# A nanobody against a SIMPL domain, one step at a time

The surface this nanobody covers is built from strands, helices and loops, with charged side chains lying among hydrophobic ones. It belongs to a SIMPL domain-containing protein from Bacillales. All structures and outcomes here come from computational prediction, not measurement.

Target: MFNPNAHQLSCNSFRVITVTGNGKVAVQPSYVELQLEVITEGKDVSKAQQENANIMNRVIQSILSLNIPRENIQTAAYNIVPNYDYIEGKQVFRGYEVTNALTVKVKDTSQVGTVIDTAVKNGANRVSGLQFKIENGEFYYQQALSIALHDAQMKAKTIAETMRLPMLPQPIEIVEESNAGPVLYKTVAMAEQNISTPIEQGQITISATLRVKFQY

Starting nanobody: QVQLVETGGGLVQPGGSLRLSCTASGFLDGLSSYNWVRQAPGKGLEWLSGIELLLDRTYYADSVKGRFTISRDNAKNTLYLQMNSLQPDDTAVYFCAKDSNGLTIGRALKRFDIWGQGTQVTVSS

Predicted structure:
Amino acid sequence: MFNPNAHQLSCNSFRVITVTGNGKVAVQPSYVELQLEVITEGKDVSKAQQENANIMNRVIQSILSLNIPRENIQTAAYNIVPNYDYIEGKQVFRGYEVTNALTVKVKDTSQVGTVIDTAVKNGANRVSGLQFKIENGEFYYQQALSIALHDAQMKAKTIAETMRLPMLPQPIEIVEESNAGPVLYKTVAMAEQNISTPIEQGQITISATLRVKFQY
Amino acid sequence: QVQLVETGGGLVQPGGSLRLSCTASGFLDGLSSYNWVRQAPGKGLEWLSGIELLLDRTYYADSVKGRFTISRDNAKNTLYLQMNSLQPDDTAVYFCAKDSNGLTIGRALKRFDIWGQGTQVTVSS
């Protein structure tokens, strides 16, 4: 079995420095997204749906009263499914479950607890999809790319100087290999960690990775 | 998969107190809710209390508010339910349950995906 790429790489392989440059930017989250859910049940699906609508309207008004803009509140899901219990091995119909969910964007991350408490007080009974995010993620990724290229250039310079090359090697190929999205430092649940502080102390790390070939 | 084990049930006289423990086989997941639920003889499941660890919020059903207190000890991977002023209609099997995908509060019990085996609490003279 032949290596089909050997002839294409031979000249570059002999006089090439290939390095990986890494860049990271740490940014405070600028907003939180979450889902607020209202779940109602009943054998009469119309009554369960009406109860759900009434509760959800109350939840929405309570969130608006916290000065969250209406454009930051969007319907995420609406589902009706049958609900069964299993008693002594038998399936027993208990009624329908109506789930109504909103996606809420909270720009003041310190207010997230108040939003959740207010929604729950007004009838929300599940919170899900909680994610800490940043605005301008593209801008920070571009900064991470710049740092990654500089890191690669410094590595190549160090290698070239150690080899005592008469000239600094020039880049001939740059490959963007970063597939990492933002990483929240405090999203990992740990037994000894105080989760109540992640928002104030948490940072999102945006990373870029470049593989760079330098010709010498 | 995380396992939940309840302990601390038993016989108590009316007006008495008990503290239930729920020990997880791993660390307490900060992106989940942990809950106490009971089932009285011949009755359905009743949600009692929940805690979400991300923002350190606790929640109670109206039927137990002021009498029951949920708490945690992260070093021991354990949740507690302190039950005071117990009455005969508090007699039930008490379960610890987890919502791994969200912070369920109240009667949305189908969202709990991990349950303990339960511990019996009997309130009688």

Numbering is sequential along each chain, with no antibody scheme. Target residues are marked as such, and all others are the binder's. Each step is made on the current lead, the best design so far.

## CDR3 and CDR1

Step 1. Asp99 forms a salt bridge with target Arg126, while Thr104 hydrogen-bonds to that arginine and rests against it. Does Asp99→Ser + Thr104→Gln loosen the binder's hold?

Prediction: Yes, the modelled hold is reduced, and the start remains the lead. No reliable pose emerges. Losing the negative charge beside the arginine is a plausible cause, though either replacement could contribute.

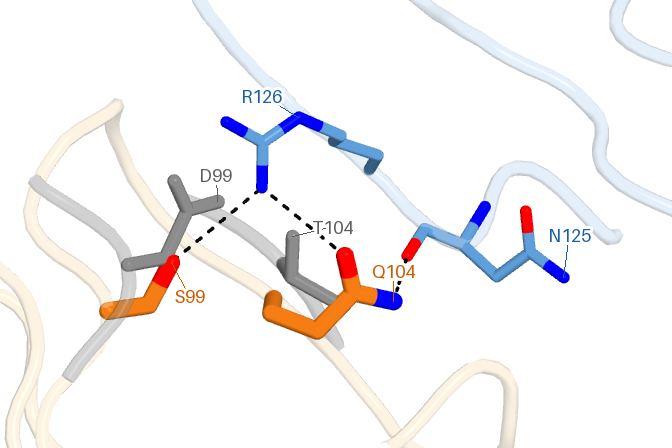
Asp99→Ser + Thr104→Gln beside target Asn125 and Arg126, with old side chains gray, new ones orange and target residues blue. Here and below, any dashes link polar atoms that lie close in one sampled model; only those that persist from model to model count as bonds in the text.

Step 2. Leu31, in CDR1, has no lasting contact with the target. Following Leu31→Asn, how does binding compare with the current lead?

Prediction: It is expected to be better, and this variant becomes the lead. Asn31 makes no stable contact either, but the binder shifts, and Arg107 and Lys110 gain salt bridges to target Glu51 and Asp85, respectively. The benefit appears indirect.

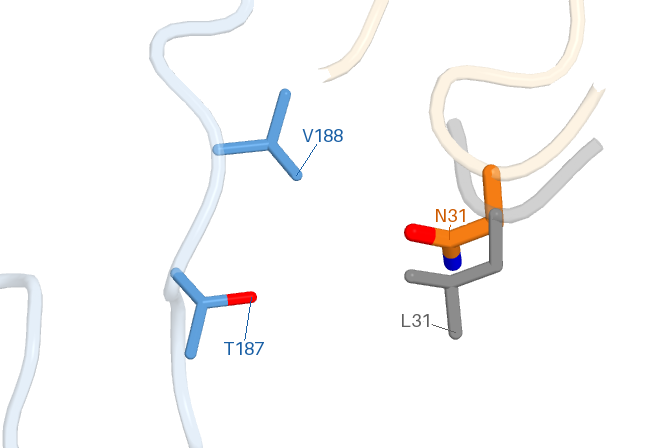
Leu31→Asn, with target Thr187 and Val188.

Step 3. Phe27 in CDR1 has no regular partner, while Leu103 in CDR3 shares a backbone hydrogen bond with target Val127. If Phe27→Pro + Leu103→Asp were made, would binding suffer?

Prediction: Yes, computed binding suffers greatly, so the lead stays. The binder cannot be placed with confidence. A charge beside a hydrophobic valine may be costly, or proline may distort CDR1.

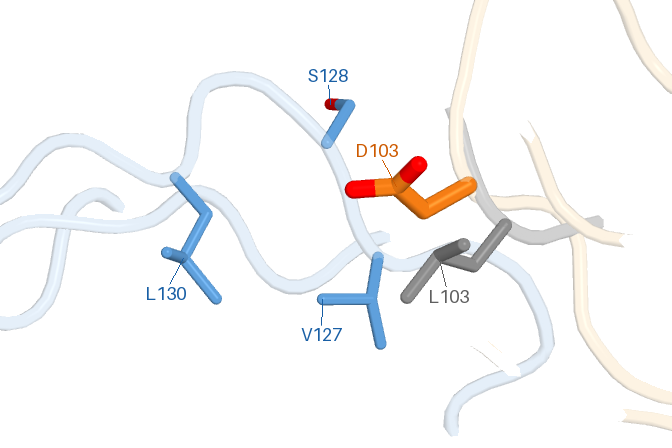
Leu103→Asp, with target Val127, Ser128 and Leu130.

## The helix and strands facing CDR2 and CDR3

Step 4. In CDR2, Leu54 lies against target Leu130, and Arg57 against target Gly113 in a helix. Does Leu54→Ile + Arg57→Phe make a weaker binder?

Prediction: Yes, a far weaker one is expected, and the pair is dropped. With no dependable pose to inspect, we can only suspect that the altered branching or the rigid ring fits poorly.

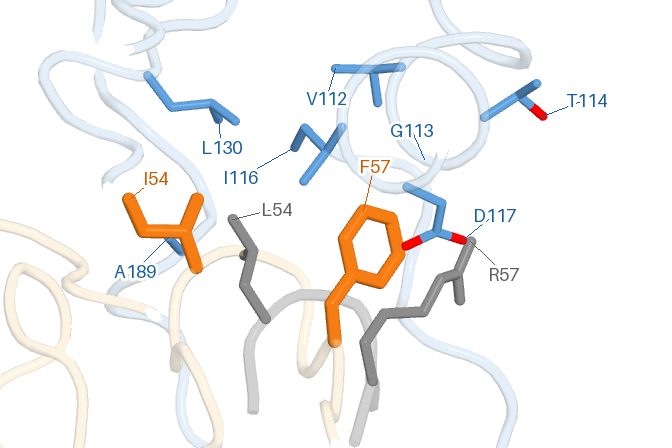
Leu54→Ile + Arg57→Phe, with target Gly113, Ile116, Asp117 and Leu130.

Step 5. Arg111 in CDR3 forms a salt bridge with target Glu97, hydrogen-bonds to target Thr99, and touches target Ile39 and the like-charged target Arg126. Does Arg111→Tyr reduce the hold?

Prediction: No, the modelled hold is about the same, and the lead is unchanged. Tyrosine keeps the packing but loses the polar bonds. Tyr59 gains a hydrogen bond to target Asp117, Asn101 loses one to target Arg126, and Lys110 trades target Asp85 for target Glu97. These changes, along with relief from repulsion, may cancel out.

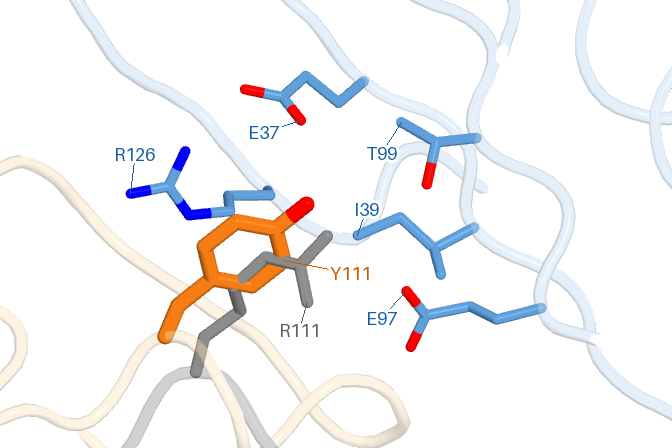
Arg111→Tyr, with target Ile39, Glu97, Thr99 and Arg126.

Step 6. Arg57 still touches target Gly113, and Leu103 pairs with the backbone of target Val127. Following Arg57→Ile + Leu103→Tyr, how does the binder compare?

Prediction: It is expected to bind comparably, and neither replacement is kept. In a shifted pose, Ile57 only grazes target Ile116, while Tyr103 retains the backbone bond and leans on the valine. That bond needs no particular side chain, which may explain the tolerance.

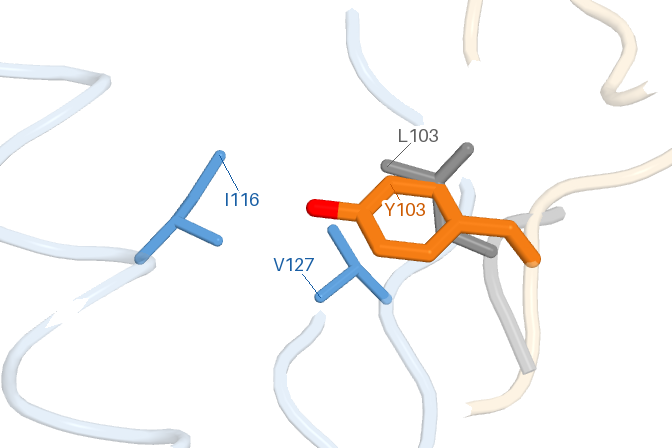
Leu103→Tyr, with target Ile116 and Val127.

Step 7. Leu103 has its backbone bond, and Arg111 reaches target Ile39, Glu97, Thr99 and Arg126. Would binding suffer with Leu103→Ile + Arg111→Gly?

Prediction: No, computed binding actually improves, giving a new lead. Ile103 keeps the backbone bond, Gly111 has no stable contact, and Thr104 lets go of target Arg126. The binder shifts and brings in its framework: Gln39 hydrogen-bonds to the backbone of target Tyr86, and the Leu45 backbone to target Asp85 and Arg94. These bonds may outweigh the losses, but neither replacement can be credited alone.

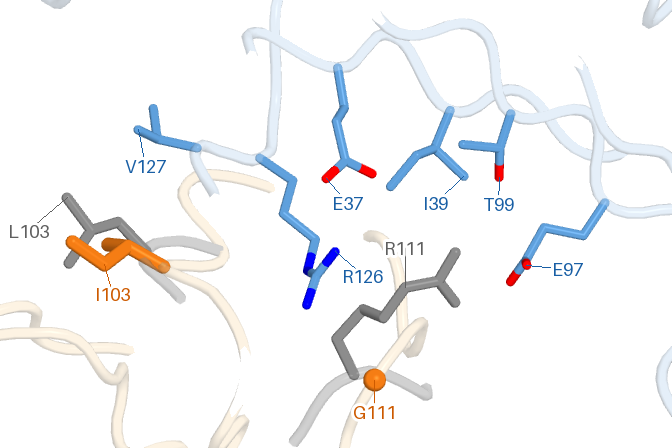
Leu103→Ile + Arg111→Gly, with target Ile39, Glu97, Arg126 and Val127.

Step 8. Asn31 has no steady partner. Lys110 now forms a salt bridge with target Glu37 and lies against target Ile39, Glu97 and Thr99, close to the positive target Arg126. Does Asn31→Gly + Lys110→Asn make a weaker binder?

Prediction: A stronger one is expected, in fact, and both replacements carry forward. The pose moves, and Asn110 hydrogen-bonds to target Asn83 and Glu97. A neutral polar group may suit this spot by bonding without repelling the arginine, though glycine could also matter.

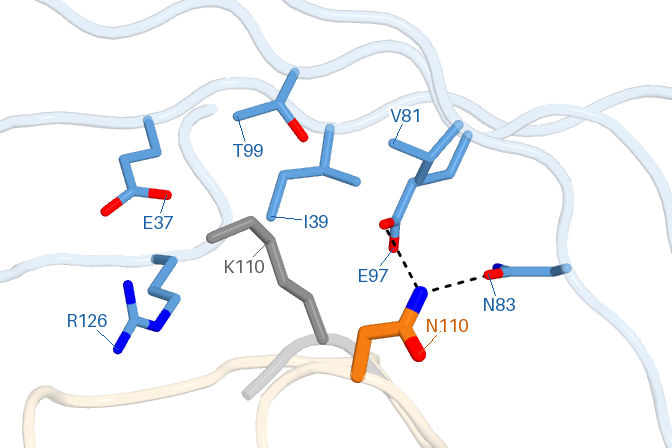
Lys110→Asn, with target Glu37, Asn83, Glu97 and Arg126.

Step 9. In CDR2, Leu55 nestles against target Gly113, Ile116 and Ile199, and Asp56 hydrogen-bonds to target Ser196. Does Leu55→Asp + Asp56→Asn loosen the hold?

Prediction: Yes, the modelled hold is reduced, and the lead stays. The binder shifts, and neither new residue keeps a stable contact. Aspartate is probably a poor substitute for leucine on a hydrophobic patch, and the lost hydrogen bond may add to the cost.

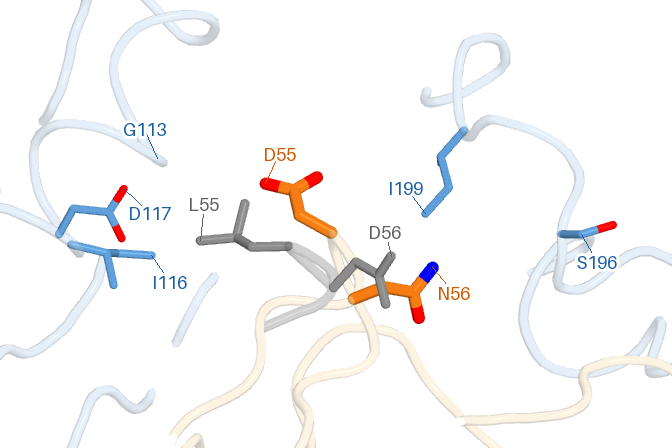
Leu55→Asp + Asp56→Asn, with target Gly113, Ile116, Ser196 and Ile199.

## Around target Glu97, Asp117 and Arg126

Step 10. Asn110 bonds to target Asn83 and Glu97, while Gly111 has no lasting contact. Following Asn110→Thr + Gly111→Arg, how does binding compare?

Prediction: It is expected to be better, and this becomes the lead. Thr110 keeps a hydrogen bond to target Glu97, Arg111 recovers its earlier contacts, and the Asn101 backbone bonds to target Arg126 as the pose adjusts. Arginine may be more useful beside a neutral residue than beside lysine, although this pair does not isolate that effect.

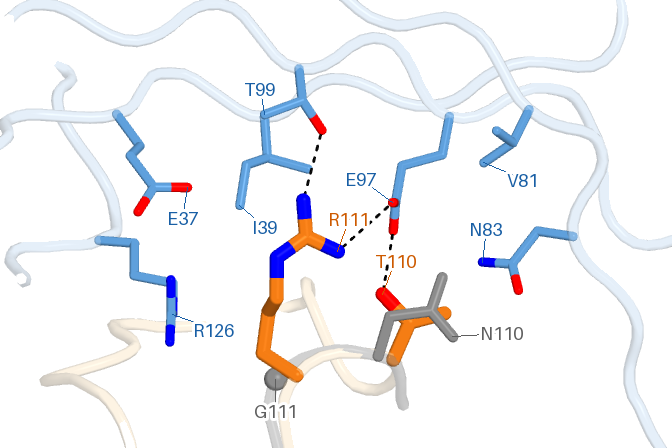
Asn110→Thr + Gly111→Arg, with target Ile39, Asn83, Glu97, Thr99 and Arg126.

Step 11. Arg57 now forms a salt bridge with target Asp117 and lies along target Ile195, hydrogen-bonding to its backbone. Would binding suffer with Arg57→Met?

Prediction: Yes, computed binding suffers, so arginine stays. In a shifted pose, methionine touches target Ile116 and Asp117 but makes neither polar bond. A long side chain alone seems insufficient in this lead.

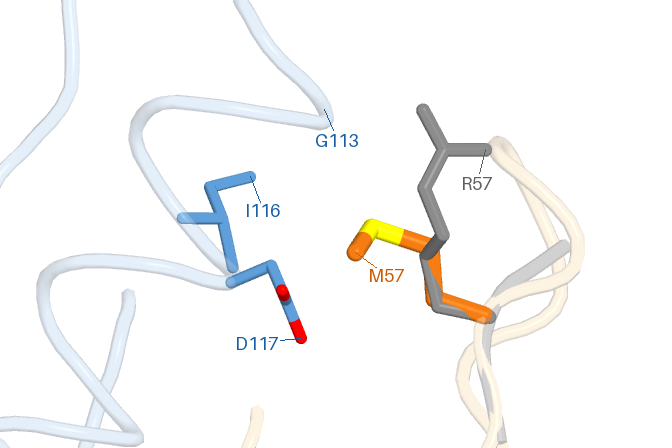
Arg57→Met, with the old binder laid onto the new pose, beside target Gly113, Ile116 and Asp117.

Step 12. Arg57 has those same partners. Ile105 in CDR3 touches target Val120 and Asn125, sharing a backbone bond with the latter. Does Arg57→Thr + Ile105→Met make a weaker binder?

Prediction: Yes, a weaker one is expected, and the lead stands. The pose moves, with Met105 preserving the isoleucine's contacts and Thr57 finding no steady partner. The loss at 57 is the likelier cause, in keeping with the previous step.

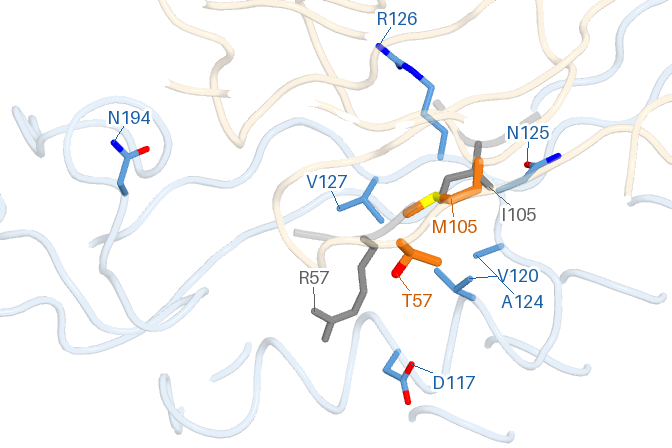
Arg57→Thr + Ile105→Met, with target Asp117, Val120 and Asn125.

Step 13. Ile103 pairs with the backbone of target Val127, and Arg111 reaches target Ile39, Glu97, Thr99 and Arg126. Does Ile103→Leu + Arg111→Asn reduce the hold?

Prediction: Yes, the modelled hold is reduced, and the pair is set aside. Leu103 keeps the backbone bond and adds packing, but Asn111 touches only target Arg126. Its lost polar bonds may matter, though earlier designs manage without them, so a preference for isoleucine at 103 is also possible.

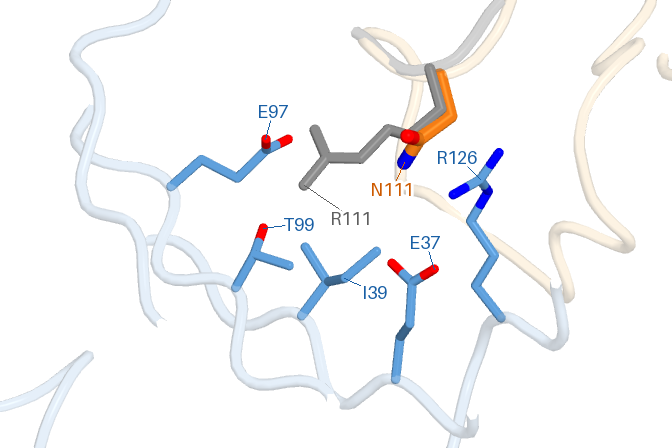
Arg111→Asn, with target Ile39, Glu97, Thr99 and Arg126.

Step 14. Asp99 forms its salt bridge with target Arg126, which Arg111 also touches while bonding to target Glu97 and Thr99. Following Asp99→Tyr + Arg111→Val, how does the binder compare?

Prediction: It is expected to bind far worse, and the lead is retained. No trustworthy pose appears, as with the earlier removal of Asp99. Giving up both salt bridges is a plausible reason.

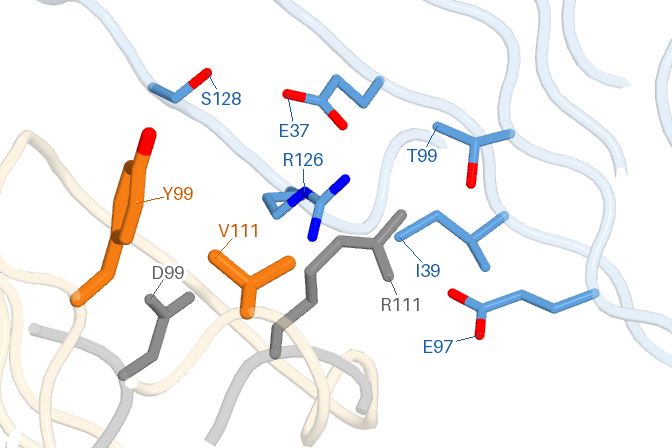
Asp99→Tyr + Arg111→Val, with target Glu97, Thr99, Arg126 and Ser128.

## The whole interface

The best design in the series is the lead from step 10: QVQLVETGGGLVQPGGSLRLSCTASGFLDGGSSYNWVRQAPGKGLEWLSGIELLLDRTYYADSVKGRFTISRDNAKNTLYLQMNSLQPDDTAVYFCAKDSNGITIGRALTRFDIWGQGTQVTVSS

It differs from the start by Leu31→Gly + Leu103→Ile + Lys110→Thr. Its predicted binding is far better than the start's, and its interface is modelled with moderate confidence.

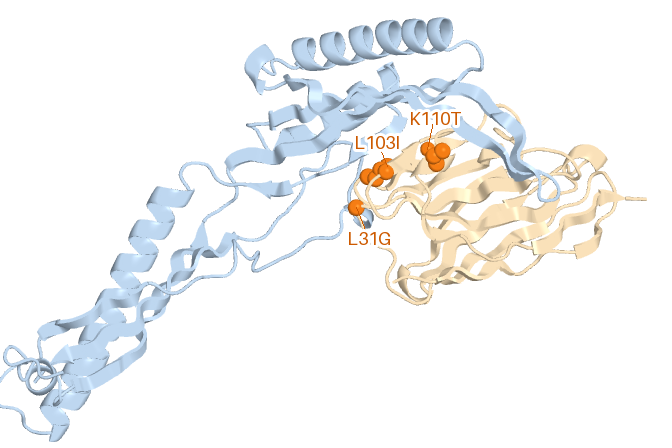
The final complex, with the target pale blue, the binder pale orange and side chains that differ from the start as orange spheres.

What does this target want? Along its strands, the predictions favor hydrophobic residues at binder positions 103 and 105, with their backbones paired to target Val127 and Asn125, and an acidic Asp99 facing target Arg126. Near target Glu97, they favor a small, neutral, polar residue at 110 beside Arg111, although the arginine is dispensable in some settings.

In CDR2, they favor leucines at 54 and 55 against target Leu130 and Ile116, and a positive Arg57 where the pose lets it reach target Asp117. Framework Gln39 and Leu45 add hydrogen bonds, and designs with asparagine or glycine at 31 fare better than those with leucine, despite no steady contact there.

The predictions discourage removing Asp99, placing aspartate at 55 or 103, and taking the charge from 57 in the final pose. Most of these warnings come from paired replacements, so only the one about Arg57 rests on an isolated change.